The target is the ribosome maturation factor RimM from Oscillibacter, possibly a single domain of it: MKCEFVPVGRIVGVHGIRGELRVLPLEGGADFLSGFKTFYLDGQAAVPAACRVHKGMALLKLEGVEDRTAAEALRGKELLVRRGDARLPAGEYFDAELLGLDVYDGETGDCVGELVRVDRYPASKVYTVRGVKEFLVPAVKDAFILGVDLENNRMDIRMWEGLAE
The starting binder is a nanobody, numbered here simply by position along the chain shown: QVKLEESGGGLVQAGGSLRLSCAASGSTSGIDEMGWFRQAPGKEREFVADIEWDDGETYYADSVKGRFTIYRDNYKNTVYLQMNSLKPEDTAVYYCNAQFFRIGKQYWGQGTQVTVSS

Backbone model:
């Protein structure tokens, strides 16, 4: 686990004329973003003045971003937080924490590869595991993802006939 | 993909009026906002006005408040900018913009020239 900072939102637009940012949450819901005292943009600290939910996104006011022109300049940027400032529900992990895990077949104990990519879709996540070949694993707890042990750099999965085709 | 077509620009004397139109076509389901920006020669593009598509809430740059009115046609996926009491400072290319916040995309029109002579 080498992630000091993790992305939690992406600035996708601007709301109004007073510098409010429209932030699409990358983890959890928009409410998750309201719990942080400091964000980081391009390595610079960004202090929230207010954060509220609006139509499934966060409307985020940052200190020093006071008009629409200043807010528009931030479009496309990711908001990061220190990993130590973030709490996810038990058994949930940031994508960056999962990259590079050694992946094991939970039934045989054999290493089957390394997790090299996480792809997000509106209703699901899919992991790409690189072993002899690359294969896809649905990120579904208990059905396919049997355990994650970040301290030992390990993920256990349920291998199905066809996963490694 | 979304295509935005602006119209209504032209040459007008100070104090006059113009109405800009912007029609959205293509995959227009899910538009969150439409609006107008402008860019004068040698200057950065600046916000003029926008309108939230579902509830009609509007926002204006301070330089145009009271003179410009943005509104939409509920049936045509079209946004309008009524520009009254035009000043030479309003001279710019006006660009239509459409926002799709959920997919993180925005689209721009080709621009329409507004020239206000004194």
């Amino acid at each position: 686990m080498k992630c000091e900072f993790v992305p939690v939102g992406r600035i996708v637009g601007v709301h109004g004329i007073r510098g409010e940012l429209r932030v699409l949450p990358l983890e959890g819901g928009a409410d998750f973003l309201s719990g942080f005292k400091t964000f980081y943009l391009d390595g610079q600290a960004a202090v929230p003045a207010a954060c509220r939910v609006h139509k499934g996104m966060a409307l985020l006011k940052l200190e020093g971003v006071e008009d629409r022109t200043a807010a528009e300049a931030l479009r496309g940027k990711e908001l990061l937080v220190r990993r130590g400032d973030a709490r996810l529900p038990a058994g949930e992990y940031f994508d960056a924490e999962l990259l590079g895990l050694d992946v094991y077949d939970g039934e045989t104990g054999d290493c089957v590869g390394e997790l090299v990519r996480v792809d997000r879709y509106p209703a699901s996540k899919v992991y790409t595991v690189r072993g002899v070949k690359e294969f896809l694993v649905p990120a579904v707890k208990d059905a396919f993802i049997l355990g994650v042990d970040l301290e030992n750099n390990r993920m256990d999965i349920r291998m199905w006939e066809g996963l490694a085709e | 993909q979304v295509k935005l077509e602006e119209s209504g620009g032209g040459l007008v004397q100070a104090g006059g009026s113009l109405r800009l139109s912007c029609a959205a076509s293509g995959s227009t389901s899910g538009i969150d906002e439409m609006g107008w920006f402008r860019q004068a020669p040698g200057k950065e593009r600046e916000f003029v006005a926008d309108i939230e598509w579902d509830d009609g809430e509007t926002y204006y740059a301070d330089s145009v408040k009271g003179r410009f009115t943005i509104y939409r046609d509920n049936y045509k996926n079209t946004v309008y900018l009524q520009m009254n009491s035009l000043k030479p400072e309003d001279t710019a290319v006006y660009y239509c913009n459409a926002q799709f916040f959920r997919i993180g995309k925005q689209y721009w029109g080709q621009g329409t020239q507004v020239t206000v002579s004194s």

Every structure, contact and change in binding described here was computed, and none of it was measured at the bench.

Trial 1 made two edits, R102Y and G104Y, to the parent, meaning the best design so far, which at this point was the starting nanobody. Both positions lie in CDR3. The binder's R102 hydrogen-bonded through its side chain to the backbone of the target's K55, while G104, with no side chain to offer, only grazed the target's V12. Judged against the parent, the R102Y and G104Y pair was predicted to confer far weaker binding to the target. The model gave no trustworthy placement for either tyrosine, so there are no new contacts to read. One plausible factor is the loss of arginine's charged, hydrogen-bonding side chain, but the two edits came together and neither can be blamed alone. The parent stayed as it was.

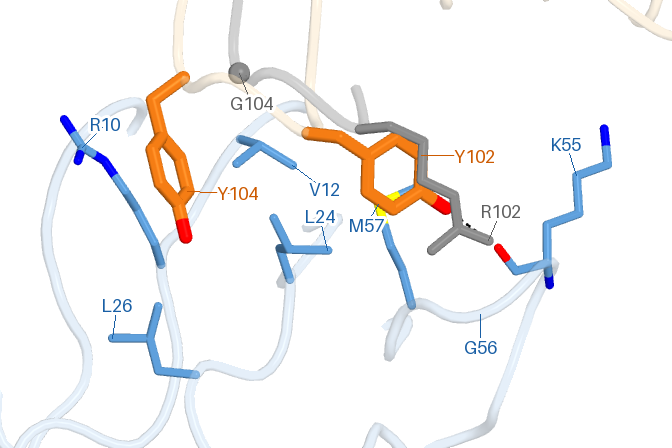
Close-up of the edits R102Y and G104Y, with the old side chains in gray, the new ones in orange and the target's R10, V12, L24, L26, K55, G56 and M57 in blue. Each close-up shows one of several predicted models, with close polar atoms joined by dashes; only those that persist from model to model count as bonds in the text.

Trial 2 went back to that parent and made one edit, I103Y, also in CDR3. I103 sat between two busier neighbors and had no lasting contact with the target. Swapping in Y103 was predicted to leave the binder about as good a binder of the target as before. The new ring brushed the target's P122, and the neighboring R102 lost its hydrogen bond to the backbone of K55. A faint gain set against a nearby loss may explain the lack of net change. The edit was not carried forward.

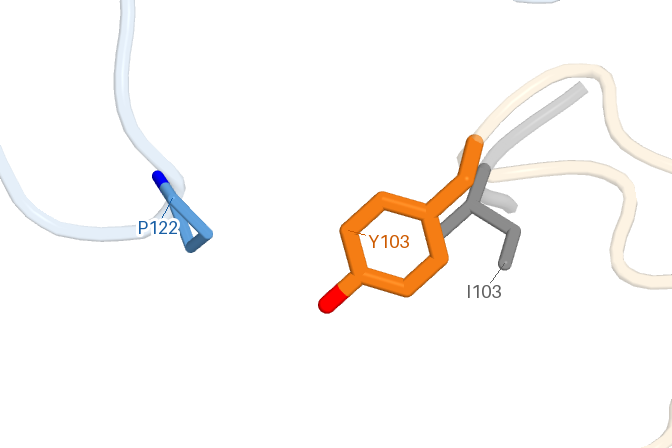
Close-up of the edit I103Y, with the target's P122 drawn.

Trial 3 paired E33L in CDR1 with D50E in CDR2. In the parent, E33 formed a salt bridge with the target's R22, and D50 formed one with the target's R68. Predicted binding strength for the E33L and D50E variant was higher than for the parent. E50 kept the salt bridge to R68, now from a side chain one carbon longer, while L33 touched R22 only lightly. Elsewhere, R102 came to pack against the target's L24, and F101 let go of G13. R22 still had a partner in the binder's E52, which may be why giving up the charge at 33 was tolerable. The trial cannot say which edit helped. Both were carried forward, and this design became the parent.

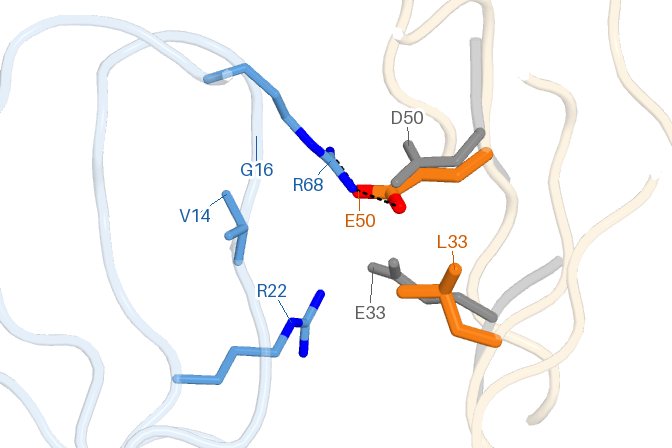
Close-up of the edits D50E and E33L, with the target's V14, G16, R22 and R68 drawn.

Trial 4 made two edits in CDR3, Q99K and R102I. Q99 had been hydrogen-bonding to the target's R75, and R102 packed against L24. The affinity conferred by Q99K with R102I was predicted to trail the parent's by a wide margin. Neither new side chain could be placed with any confidence. K99 would bring a positive charge toward the positive R75, and I102 cannot hydrogen-bond through its side chain, so either edit might have done harm. The parent was kept.

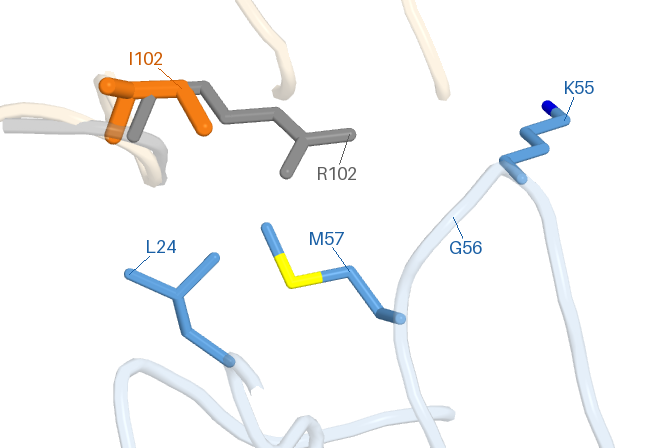
Close-up of the edit R102I, with the target's L24, K55, G56 and M57 drawn.

Trial 5 made three edits: L33W in CDR1, and R102V and Q106D in CDR3. L33 made only light contact with the target's R22, R102 packed on L24, and Q106 packed on R75. Judged against the parent, this triple variant was predicted to confer much diminished binding to the target. Once more the model had no reliable position for the new residues. The result resembles trials 1 and 4, in which R102 was also replaced by an uncharged residue, but each of those trials changed something else too. The shared pattern makes the loss of R102 a suspect and no more than that. None of the three edits was kept.

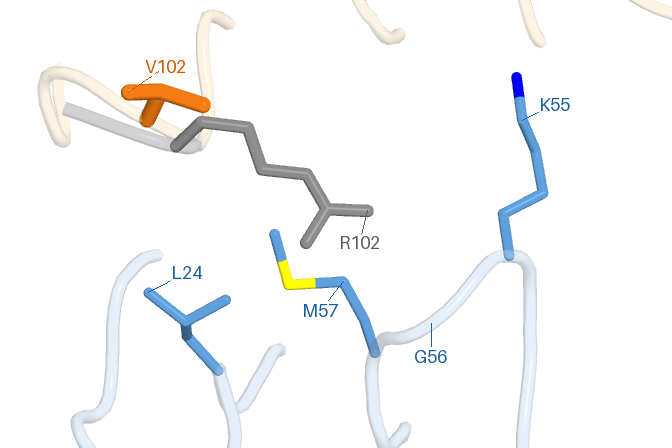
Close-up of the edit R102V, with the target's L24, K55, G56 and M57 drawn.

Trial 6 made a single edit, E50Y, in CDR2. E50 was the residue holding the salt bridge to the target's R68. Swapping in Y50 was predicted to leave the binder a far weaker binder of the target. No dependable pose came out for the tyrosine. The likeliest reason is charge: a neutral ring cannot pair with R68 as a carboxylate does. E50 stayed in the parent.

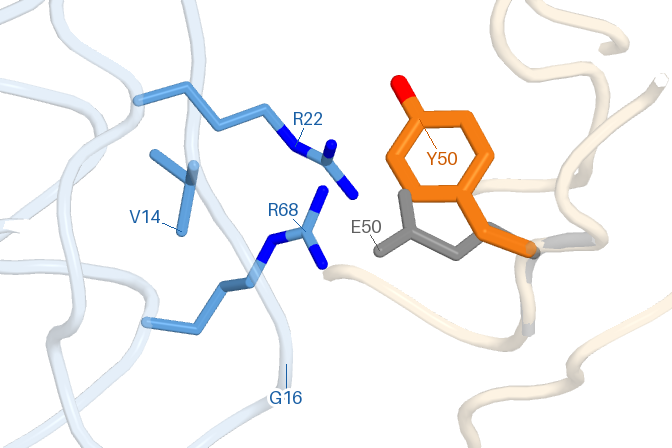
Close-up of the edit E50Y, with the variant laid onto the earlier design's pose and the target's V14, G16, R22 and R68 drawn.

Trial 7 tested the same position with E50Q, a gentler edit. Glutamine is nearly the same size and shape as glutamate and is still polar, but it carries no charge, so the salt bridge to R68 was again what stood to be lost. Predicted binding strength for the E50Q variant was far lower than for the parent. The model could not settle on a pose here either. Because so little besides charge differs between the two residues, the result suggests that the negative charge itself matters at position 50. The parent was unchanged.

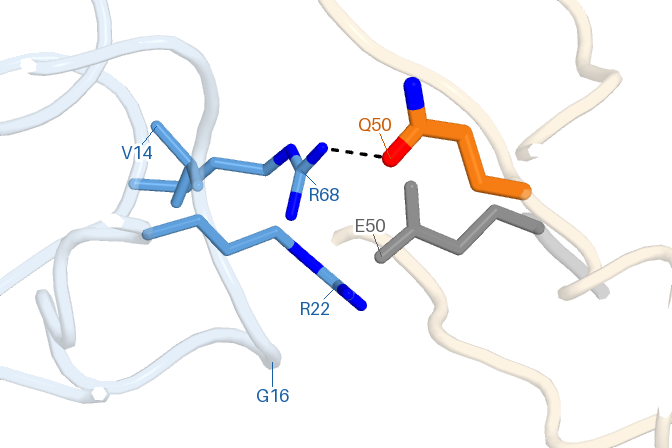
Close-up of the edit E50Q, with the target's V14, G16, R22 and R68 drawn.

Trial 8 combined D55N in CDR2 with G104F in CDR3. The binder's D55 formed a salt bridge with the target's K55, and G104 only skimmed the target's R10. The affinity conferred by D55N with G104F was predicted to fall below the parent's. N55 was left with a slight touch on the target's K55, while F104 packed against R10, V12 and G76. The ring's added contacts evidently did not make up the difference, and the lost charge pairing at K55 is a reasonable suspect, though the trial does not separate the edits. Neither went forward.

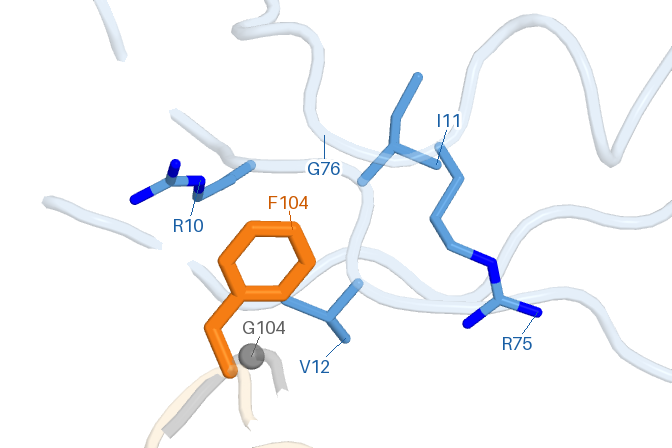
Close-up of the edit G104F, with the target's R10, I11, V12, R75 and G76 drawn.

Trial 9 made one edit in CDR2, Y59F, which removes only a hydroxyl group. Y59 packed on the target's H15 and G16 and also hydrogen-bonded to H15. Judged against the parent, Y59F was predicted to confer improved binding to the target. F59 kept the packing on H15 and G16 and gave up the hydrogen bond. Perhaps the less polar ring suits this packed spot better than the hydroxyl did. Y59F was carried forward in a new parent.

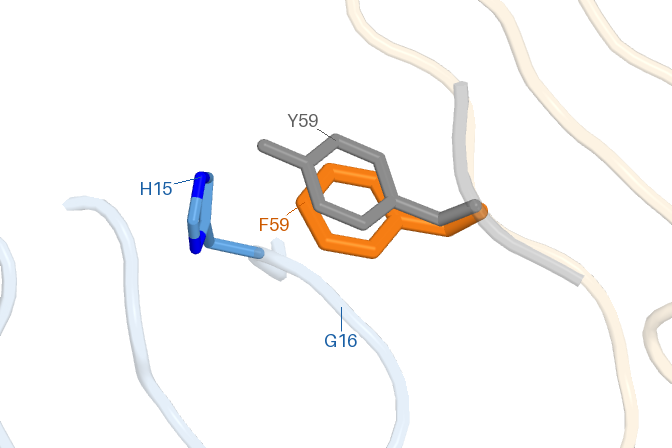
Close-up of the edit Y59F, with the target's H15 and G16 drawn.

Trial 10 put the tyrosine back with F59Y and added Q99E in CDR3. F59 packed on H15 and G16, and Q99 hydrogen-bonded to the target's R75. Swapping in Y59 and E99 was predicted to leave the binder a weaker binder of the target. Y59 regained its hydrogen bond to H15, and E99 formed a salt bridge with R75, so the contacts alone would not have foretold the decline. Since F59Y simply reverses trial 9, it may account for much of the loss; what Q99E did by itself remains unknown. The parent kept F59 and Q99.

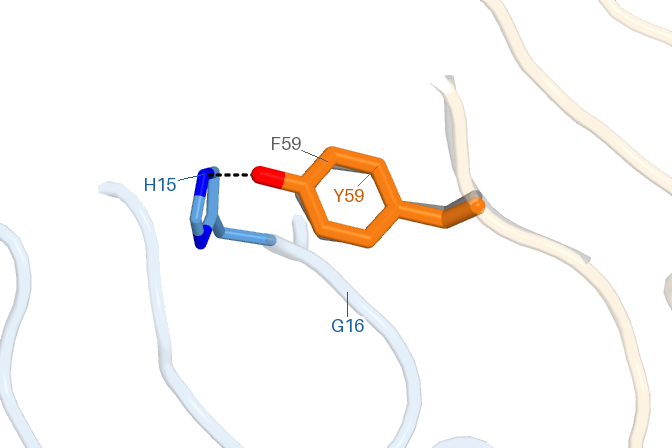
Close-up of the edit F59Y, with the target's H15 and G16 drawn.

Trial 11 made the single edit E52L in CDR2. E52 reached two positive residues of the target, with salt bridges to both R22 and K55. Predicted binding strength for the E52L variant was lower than for the parent. L52 made only slight contact with H15 and R22. A greasy side chain cannot pair with those two charges, which probably explains the loss. E52 was retained.

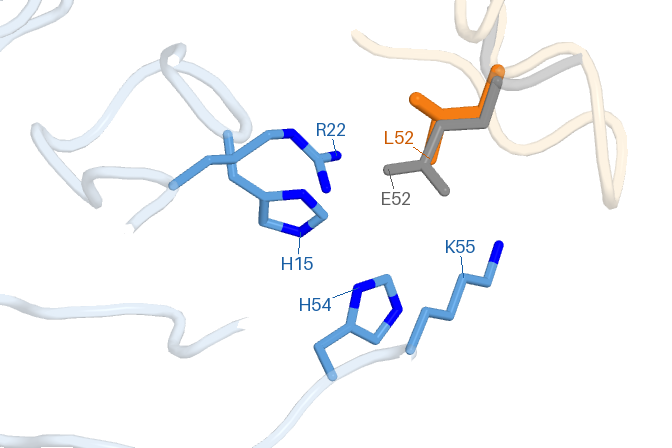
Close-up of the edit E52L, with the target's H15, R22, H54 and K55 drawn.

Trial 12 made three edits: T58I in CDR2, and Q99D and Q106R in CDR3. T58 had no steady contact with the target, Q99 hydrogen-bonded to R75, and Q106 packed on R75. The affinity conferred by the three edits together was predicted to exceed the parent's. D99 formed a salt bridge with R75. R106 formed one with the target's E72 and still packed on R75, despite sitting near the like charges of R68 and R75. I58 still touched nothing steadily. Elsewhere, the binder's F37 packed on E72, and its E57 hydrogen-bonded to H15. The new charge pairs are a likely source of the gain, but it belongs to the set of three. All were carried forward in a new parent.

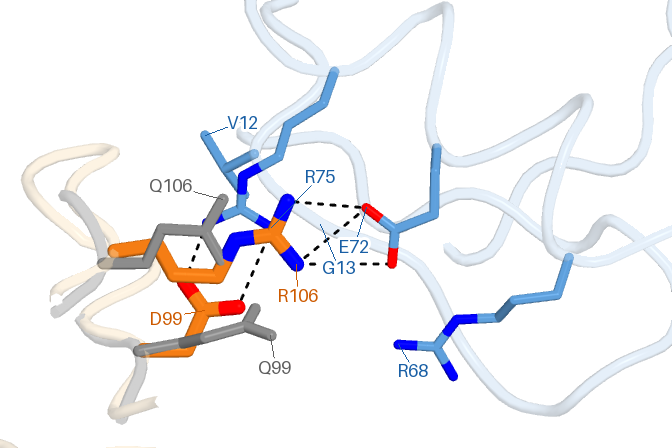
Close-up of the edits Q106R and Q99D, with the target's V12, G13, R68, E72 and R75 drawn.

Trial 13 returned to position 50 with E50K, which reverses the charge of the residue paired with R68. Judged against the parent, E50K was predicted to confer far weaker binding to the target. The lysine had no pose worth trusting. Placing a positive charge where the target presents R68 would be expected to repel rather than attract. The parent stood.

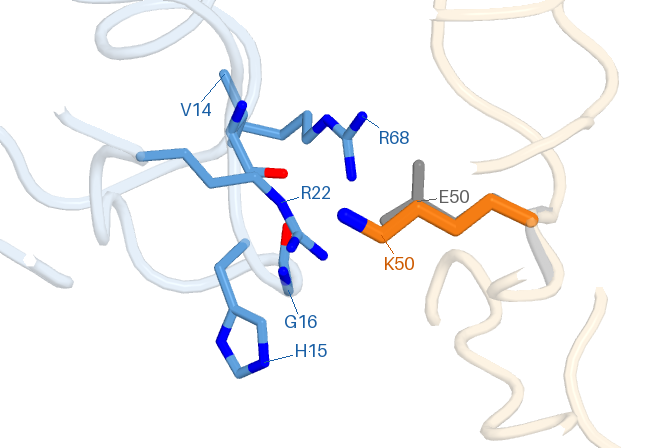
Close-up of the edit E50K, with the variant laid onto the earlier design's pose and the target's V14, H15, G16, R22 and R68 drawn.

Trial 14 made three edits in CDR2: E50K again, with D54T and F59L. E50 paired with R68, D54 formed a salt bridge with the target's K55, and F59 packed on H15 and G16. Swapping in all three was predicted to leave the binder a far weaker binder of the target. None of the new side chains was placed convincingly. E50K alone had already brought a fall of this kind, so the trial says little about the other two. The parent remained.

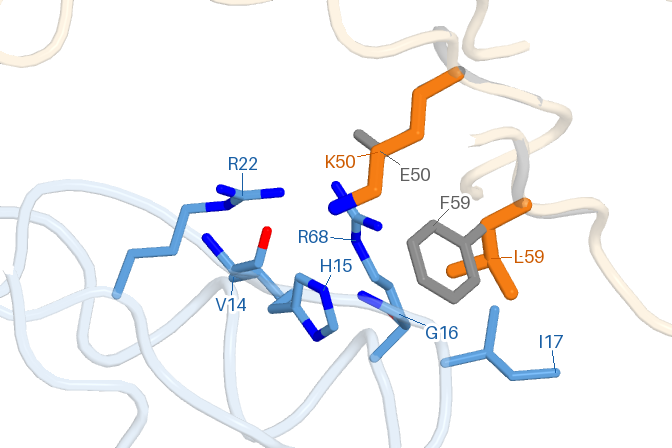
Close-up of the edits E50K and F59L, with the variant laid onto the earlier design's pose and the target's V14, H15, G16, I17, R22 and R68 drawn.

Trial 15 took F59L by itself. F59 was the ring packed on H15 and G16. Predicted binding strength for the F59L variant was lower than for the parent. L59 still packed on G16 but no longer on H15, and the hydrogen bond from the binder's E57 to H15 disappeared as well. Leucine is nonpolar too, so the flat aromatic ring is probably what H15 was missing. F59 was kept.

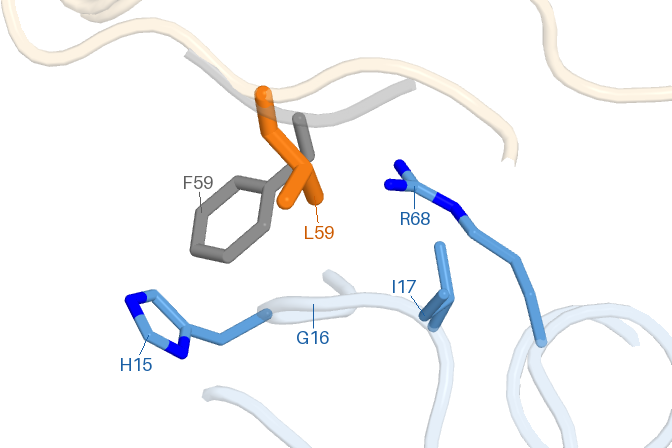
Close-up of the edit F59L, with the target's H15, G16, I17 and R68 drawn.

Trial 16 made the edit K105F in CDR3. K105 did little more than brush the target's R75. The affinity conferred by K105F was predicted to be about equal to the parent's. F105 also just brushed R75, so with so little contact before or after, a flat result is unsurprising. The edit was not adopted.

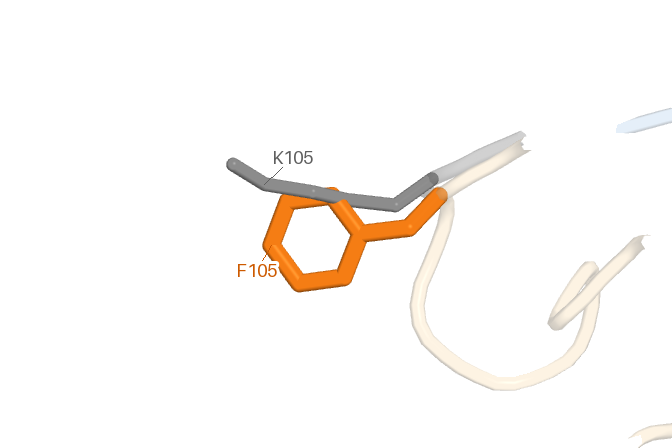
Close-up of the edit K105F, with no target residue close enough to be drawn.

The best design overall was therefore the one from trial 12, which carries E33L, D50E, T58I, Y59F, Q99D and Q106R relative to the start. It was predicted to bind far better than the starting nanobody, with moderate confidence in its modelled interface: QVKLEESGGGLVQAGGSLRLSCAASGSTSGIDLMGWFRQAPGKEREFVAEIEWDDGEIFYADSVKGRFTIYRDNYKNTVYLQMNSLKPEDTAVYYCNADFFRIGKRYWGQGTQVTVSS

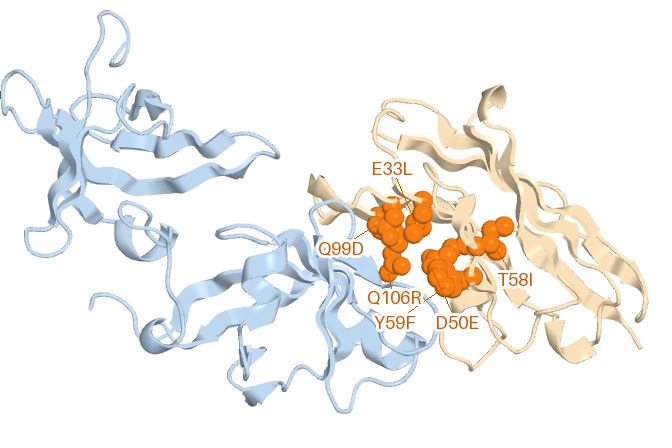
The whole final complex, with the target in pale blue, the binder in pale orange and the side chains that differ from the start shown as orange spheres.

What this target wants, as far as the predictions go, is a binder with well-placed negative charge, because the site is rich in arginine and lysine. Position 50 is the clearest case. Aspartate and glutamate both paired with R68, while tyrosine, glutamine and lysine were each predicted to be far worse, so the predictions favor an acid there, with glutamate the form carried in the best design. Position 52 also favors an acid, facing R22 and, in some of the models, K55. D54 and D55 both pair with the target's K55 and look worth keeping, though neither was tested alone.

Position 59 favors a flat, nonpolar ring against H15 and G16: phenylalanine was predicted to beat both tyrosine and leucine. In CDR3, an acid at 99 facing R75 and an arginine at 106 reaching E72 belong to the best design, but their separate worth is unproven, and Q99E fell short when paired with F59Y. R102 is best left alone, since every trial that replaced it was predicted to do far worse, always with other edits alongside. F101 was never edited; it packs on V12, G13, R22 and M57, which makes it a sensible residue to preserve. Positions 103 and 105 seem tolerant and offer little to gain from the aromatic residues tried.

The main things to avoid are neutral or positive side chains opposite R68, and the assumption that more contact means better binding: F104 added packing and Y59 added a hydrogen bond, yet both appeared in variants predicted to be weaker.